User: The target is a DUF1735 domain-containing protein from Cytophagales.

Target sequence: MRKVKNIYKLALLSVIAIFATSCYKENNIIDGILDSKGKVAQIAVFWPGTTRLTATGSLITSVTVDTLSSVNCTIEYTTEVDVKEFRLYSAPTAAGTKTLISTVPLKDSKVKFDNDLRNYVVTIPVQAPRTKKTSMIVFSEIVTANELLSAQKSVTIITK

Starting minibinder: SFERQFQQYSYRVYRRFLQDFMRRVGPALRSGGGSPRAFRRQFRQFEREFRQDMRQQLRQLRRQ

The two are predicted to dock like this:
Amino acid sequence: MRKVKNIYKLALLSVIAIFATSCYKENNIIDGILDSKGKVAQIAVFWPGTTRLTATGSLITSVTVDTLSSVNCTIEYTTEVDVKEFRLYSAPTAAGTKTLISTVPLKDSKVKFDNDLRNYVVTIPVQAPRTKKTSMIVFSEIVTANELLSAQKSVTIITK
Amino acid sequence: SFERQFQQYSYRVYRRFLQDFMRRVGPALRSGGGSPRAFRRQFRQFEREFRQDMRQQLRQLRRQ
Repeated sequence: MRKVKNIYKLALLSVIAIFATSCYKENNIIDGILDSKGKVAQIAVFWPGTTRLTATGSLITSVTVDTLSSVNCTIEYTTEVDVKEFRLYSAPTAAGTKTLISTVPLKDSKVKFDNDLRNYVVTIPVQAPRTKKTSMIVFSEIVTANELLSAQKSVTIITK
Repeated sequence: SFERQFQQYSYRVYRRFLQDFMRRVGPALRSGGGSPRAFRRQFRQFEREFRQDMRQQLRQLRRQ
């Protein structure tokens, strides 16, 4: 327990130091060059199903479900620019060809701001494969109003 | 310079992502469910993903 408290204290000190440095280093010139034309939405986490975290706080990124079942996939993101749409792709493997399986415009989404997470949260259902014992990798991506793309995050849906 | 300006923007994003990361792992640390070594692994993974995301954005900006 003493070692866990020491690590927690070190993590808190690191957070405080980073915030203090960031507050003192704000620069309006940077904002003038990286205005809305150069900014993207940033996906913090992408996770499938109904259980977000393990007991140790690790993100759960894989679920095993019945064939053809609906799996809710959740995007948590931050942005300094307006979002145009959310995109999901599927592939049979991480290196496989990605196929667009969902496009949800912001206005059609039920995005919410989570006060505990301090991030935007949107949930999009994905149908699991029809074939048993099959893996499908789902990639999330956000398109901002300036037509730029977020980095993608992935989850895995596995059928029984 | 553009590099310094991108670094400052990256700082703002890092701050938001770090806050989310600490809210994910903080309860486990306080309850004793996490270990110092597990936390360091999670934090290193968090930093790797953050750097990858910023490099992806930088590549997009360079192509413009």

Model: Every structure and binding outcome here is a computed prediction, not a measurement.

User: How does the binder edit G33R look for binding?

Model: Promising: predicted binding improves. The loop glycine has no stable contact, whereas arginine brushes target A55 and T56. The binder also shifts, bringing its F2 against target L34 and its Y9 to target Q42 and E80, so the benefit may be partly indirect. G33R is carried forward.

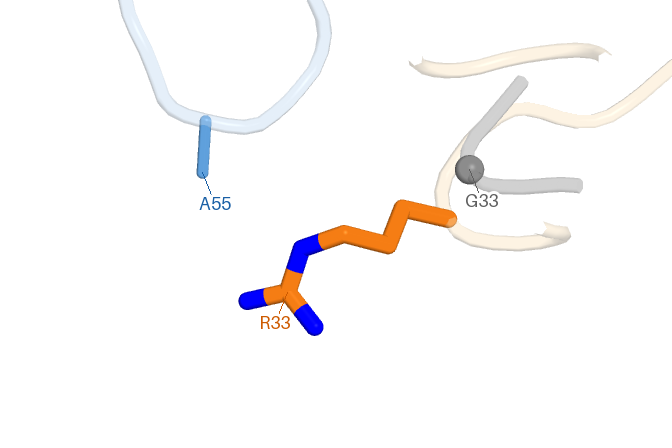
G33R near target A55, with the old side chain gray, the new one orange and target residues blue. Only one of the repeated predictions is pictured each time, with dashes for its possible hydrogen bonds; the description keeps to bonds found in a majority of the models.

User: Is a mutant adding F17Y and L18V worth synthesizing for tighter binding?

Model: No, it is predicted to bind far worse than the best design so far. In the binder's first helix, F17 lies against target Q42, I43 and A44, and L18 against target L12. The mutant cannot be placed reliably, so its contacts are unknown. An added hydroxyl can be costly to bury, but this pair isolates neither edit. Both are dropped.

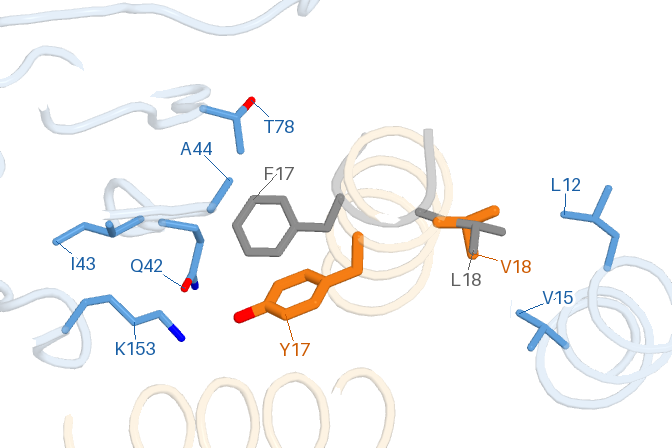
F17Y and L18V laid onto the earlier pose, with target L12, Q42, I43 and A44.

User: L61E would impair recognition of the target. True?

Model: True, predicted recognition is severely impaired. L61, in the binder's second helix, rests against target G38. Glutamate keeps that contact and adds target G32 and I33, but these offer its charge no partner, which probably makes shedding water costly. Leucine stays.

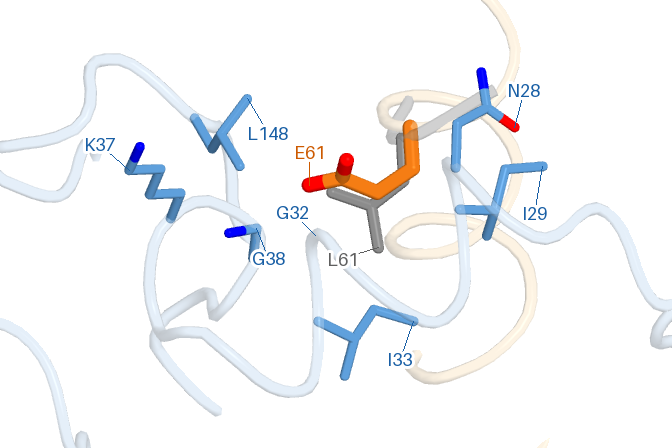
L61E near target G32, I33 and G38, with the old binder laid onto the new pose.

User: Is binding diminished in the G34M mutant?

Model: No, predicted binding is enhanced. Methionine reaches target G57, where the loop glycine has no lasting contact. Binder Q19 also engages target D116 and R118, although binder Q42 loses a hydrogen bond to target S58. The added packing plausibly helps anchor the loop. G34M joins G33R in the best design so far.

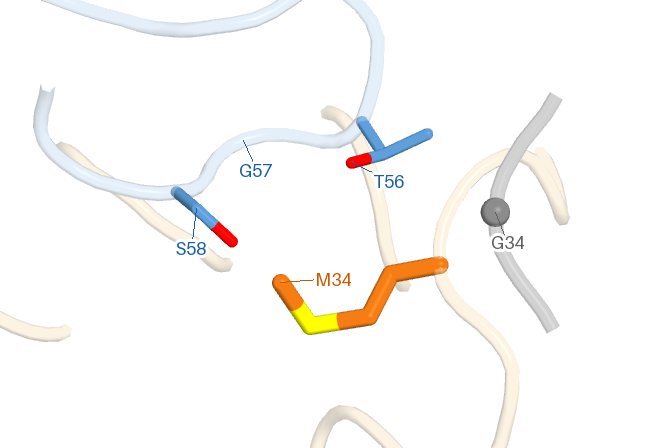
G34M beside target T56, G57 and S58.

User: After F17M and D20A, does binding go down?

Model: No, it is predicted to go up. Methionine keeps the phenylalanine's contacts with target Q42 and A44 but loses I43 and T78. Alanine gives up the aspartate's salt bridge to target R52, but also removes a negative charge beside target E76. The binder shifts, and its R16 forms a salt bridge with target E80. Less repulsion and more flexible packing could each help, though neither edit is isolated. Both are kept.

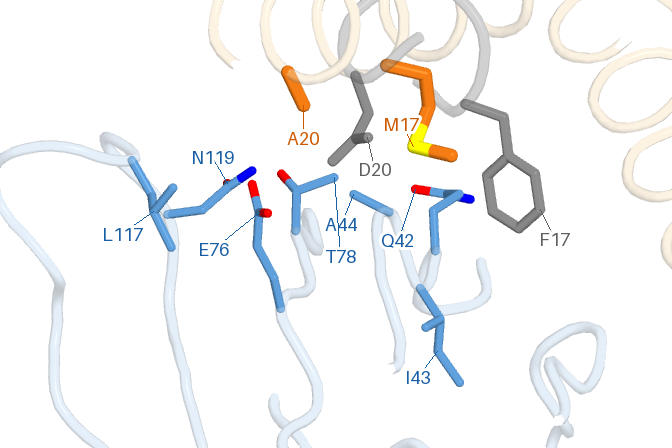
F17M and D20A with target Q42, A44, E76 and N119.

User: Might F39Y be expected to bind more poorly?

Model: No, predicted binding is similar. Binder F39 only grazes target I7, and tyrosine makes no stable contact, so little seems to be at stake. The edit is not kept.

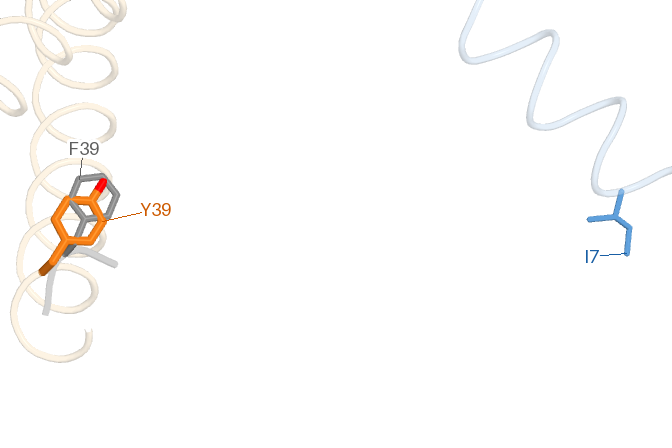
F39Y near target I7.

User: How does D53T look for binding?

Model: Poor; predicted binding deteriorates. D53, in the binder's second helix, sits against target A151 and forms a salt bridge with target K153. Neutral threonine only brushes target Q42 and A151, and binder M17 loses target A44. The missing charge pair is the likely cause, and aspartate stays.

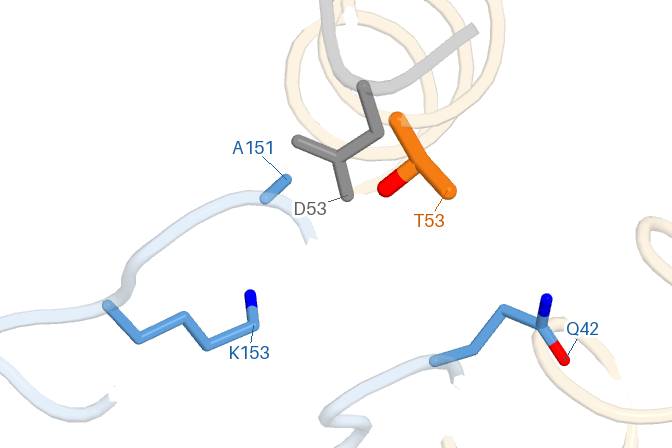
D53T with target Q42, A151 and K153.

User: Is Q64V worth making if I want tighter binding?

Model: Probably not; predicted binding is about unchanged. The binder's last residue only skims target L148, and valine loses that touch as the pose shifts. This end appears to contribute little, and Q64 remains.

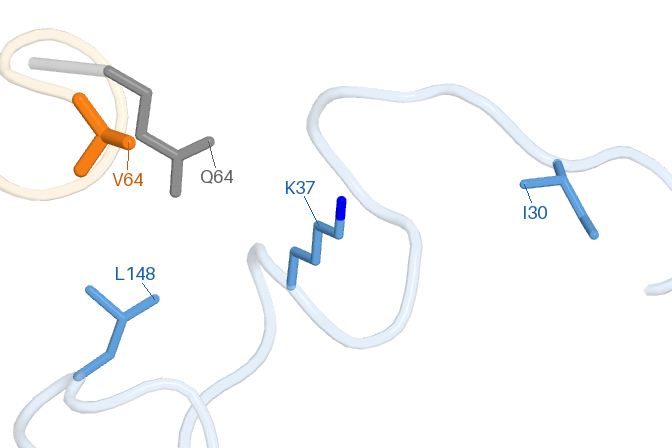
Q64V with target I30, K37 and L148.

User: Is it true that L18A would impair recognition?

Model: No, modelled recognition stays steady, although the pose moves. In the best design so far, L18 has no persistent target contact, and neither does alanine, which may explain the tolerance. Leucine is retained.

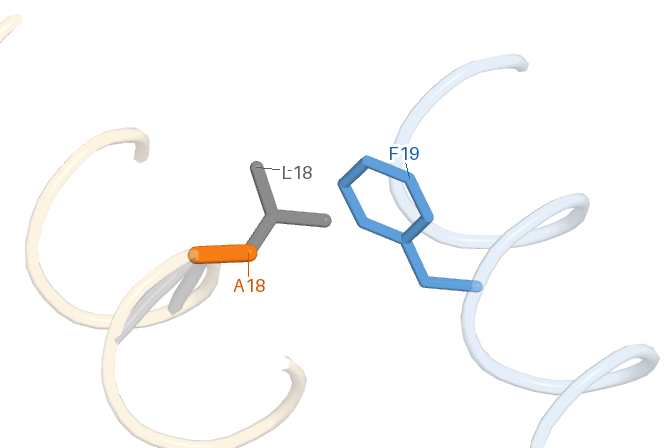
L18A near target F19, with the old binder laid onto the new pose.

User: Does Q56M diminish binding?

Model: No, computed binding is undiminished. The second-helix glutamine lightly touches target L149, S150 and A151, while methionine settles against A151 alone. That firmer contact brings no clear advantage, so the edit is left out.

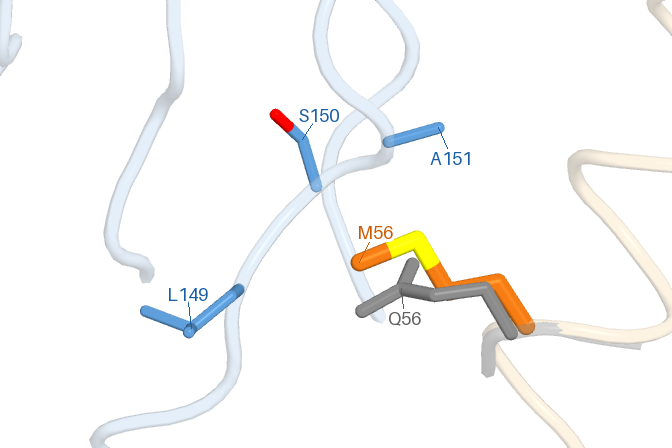
Q56M beside target L149, S150 and A151.

User: Does binding drop after R12A?

Model: No, it is predicted to stay level. R12, in the binder's first helix, forms a salt bridge with target E80 but sits near the positive target K39. Alanine, which just grazes E80, removes both attraction and repulsion, and these may cancel. R12 stays.

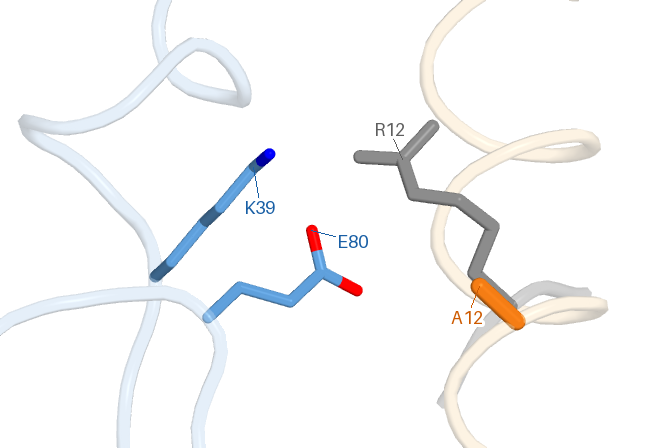
R12A with target K39 and E80.

User: Should I expect poorer binding from L18V with Q42D?

Model: No, similar binding is expected. Binder position 18 still lacks a stable contact, and aspartate at binder position 42 preserves the hydrogen bond to target S58, which binder R41 now also bonds. Neither edit is kept. Tolerance of L18V here points toward F17Y as the earlier problem, though the surrounding sequence has changed.

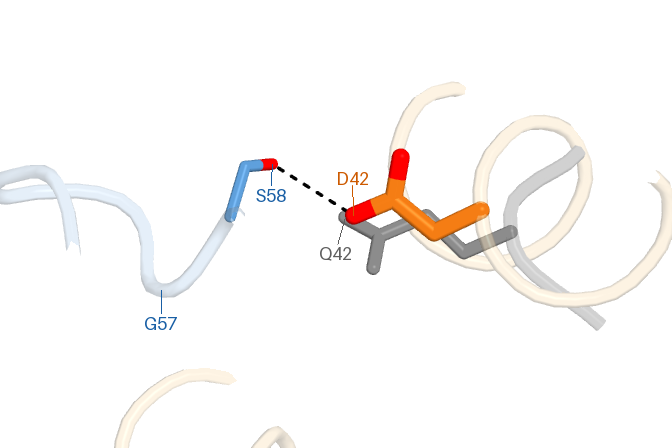
Binder Q42D beside target G57 and S58.

User: How does M22Y look?

Model: Unremarkable, with predicted binding unchanged. Both methionine and tyrosine lie against target Y8 from the first helix, suggesting that either bulky side chain serves. Binder F6 gains contact with target F19 without evident benefit. M22 remains.

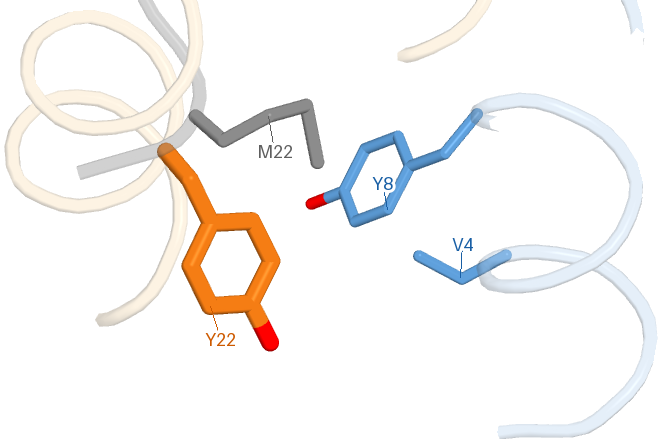
M22Y near target V4 and Y8.

User: Would F6V be worth synthesizing for tighter binding?

Model: Probably not; modelled binding is much the same. Binder F6 leans on target L34, whereas valine meets target F19, C23 and I30. One hydrophobic contact patch apparently substitutes for another. The edit is not adopted.

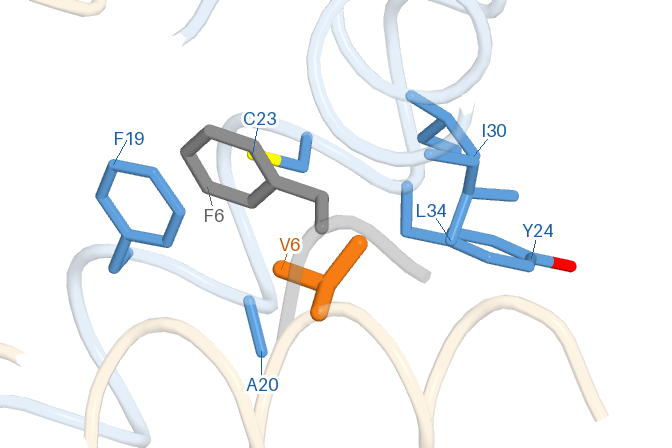
F6V with target F19, C23, I30 and L34.

User: Y14Q would impair recognition. True?

Model: Not true; predicted recognition holds. Binder Y14 covers target L12 and V15. With glutamine the pose shifts, and both it and binder L18 meet target F19, perhaps compensating for the lost ring. Y14 stays.

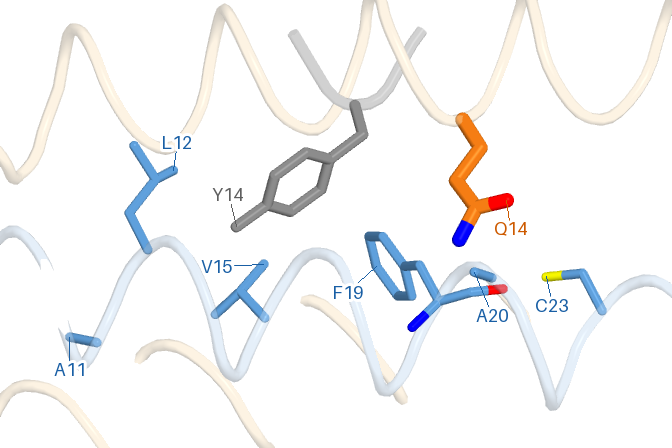
Y14Q with target L12, V15 and F19.

User: Is binding diminished with E3L and Q60I together?

Model: Yes, predicted binding is diminished. Binder position 3 goes from no stable contact to brushing target F19. Binder Q60 lies against target L148 and L149 and hydrogen-bonds to the L149 backbone; isoleucine keeps only L148. The pose shifts, and binder Q57 loses its bond to the backbone of target G38. Those lost hydrogen bonds may outweigh new packing elsewhere, but neither edit is tested alone. Both are dropped.

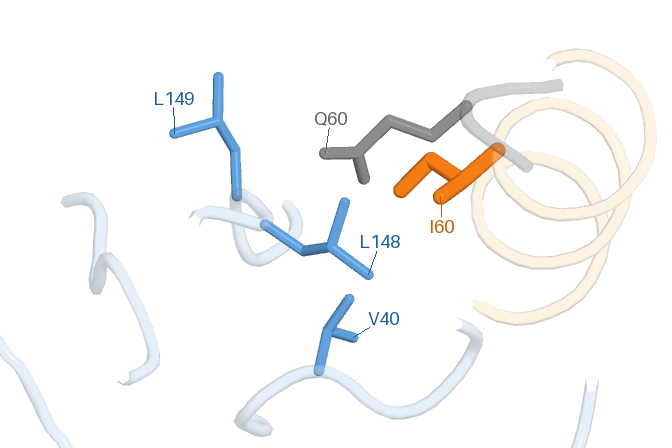
Q60I with target V40, L148 and L149.

User: After F43I, does binding fall?

Model: No, computed binding stays level. The second-helix phenylalanine only skims target A11, and isoleucine has no lasting contact, so there seems little to lose. F43 is retained.

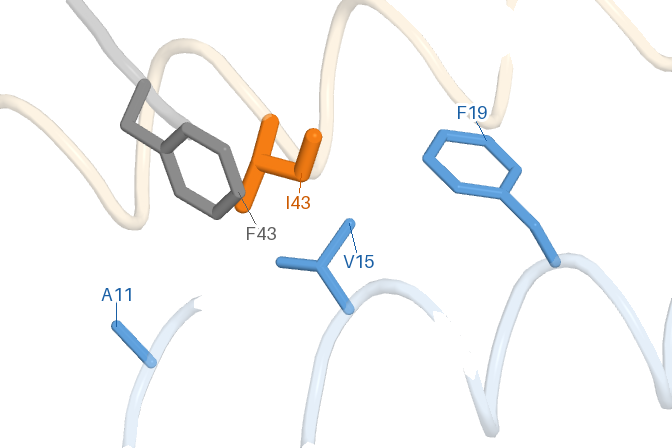
F43I with target A11, V15 and F19.

User: Might Q60F with L61P bind more poorly?

Model: Yes, poorer binding is expected. In a shifted pose, phenylalanine meets target I29 instead of L148 and L149, losing the backbone hydrogen bond. Proline loses the leucine's contacts with target I33 and G38 and may also disturb the helix, since it lacks a backbone NH. Either edit could be responsible, and neither is kept.

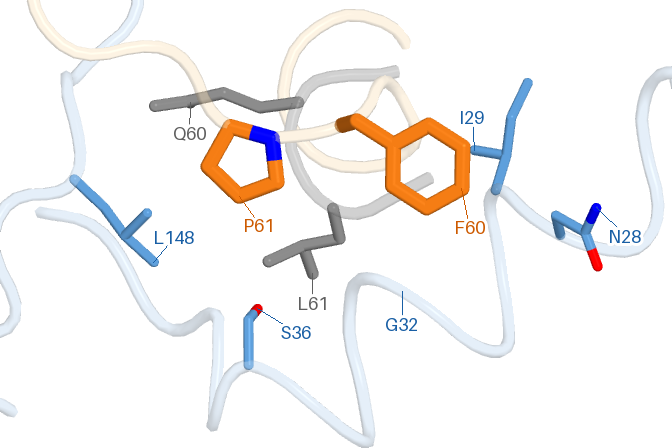
Q60F and L61P near target I29, G32 and L148, with the old binder laid onto the new pose.

User: How do A28Y and R62L look together?

Model: Unremarkable; predicted binding is about the same. Alanine only brushes target T56 and G57, while tyrosine spreads over both, plus L53 and A55. Leucine firms up the arginine's light contact with target I29. However, binder R33 loses its hydrogen bond to the backbone of target A55, possibly offsetting those gains. Neither edit is adopted.

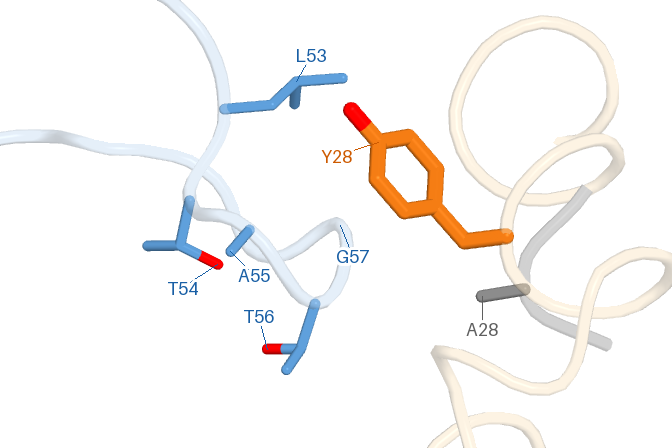
A28Y beside target L53, A55, T56 and G57.

User: Which design is best overall?

Model: The one carrying F17M, D20A, G33R and G34M, which is predicted to bind far better than the start, with a confidently modelled interface.

Final sequence: SFERQFQQYSYRVYRRMLQAFMRRVGPALRSGRMSPRAFRRQFRQFEREFRQDMRQQLRQLRRQ

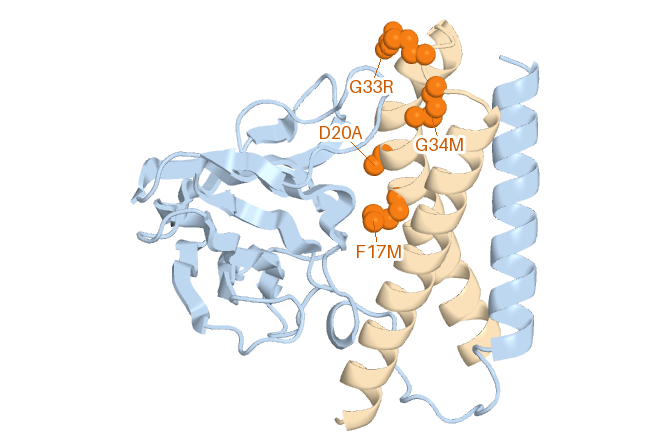
The final complex, with the target pale blue, the binder pale orange and side chains that differ from the start as orange spheres.

User: What does this target want from a binder?

Model: In the binder's loop, the predictions favor R33 and M34 over glycine, reaching target A55 and G57. In the first helix, they favor flexible, nonpolar M17 against target Q42 and A44, together with small, uncharged A20 near target E76. Binder R16 pairs with target E80, while binder positions 6, 14 and 22 supply packing but tolerate the replacements tried.

In the second helix, they favor a negative charge at 53 for target K153, a nonpolar side chain at 61 for target I33 and G38, and probably glutamines at 57 and 60 to hydrogen-bond with the target backbone.

They argue against glutamate at 61, threonine at 53, and the pairs F17Y with L18V, E3L with Q60I, and Q60F with L61P. Extra packing alone, as at binder positions 28, 56 and 62, does not ensure better predicted binding.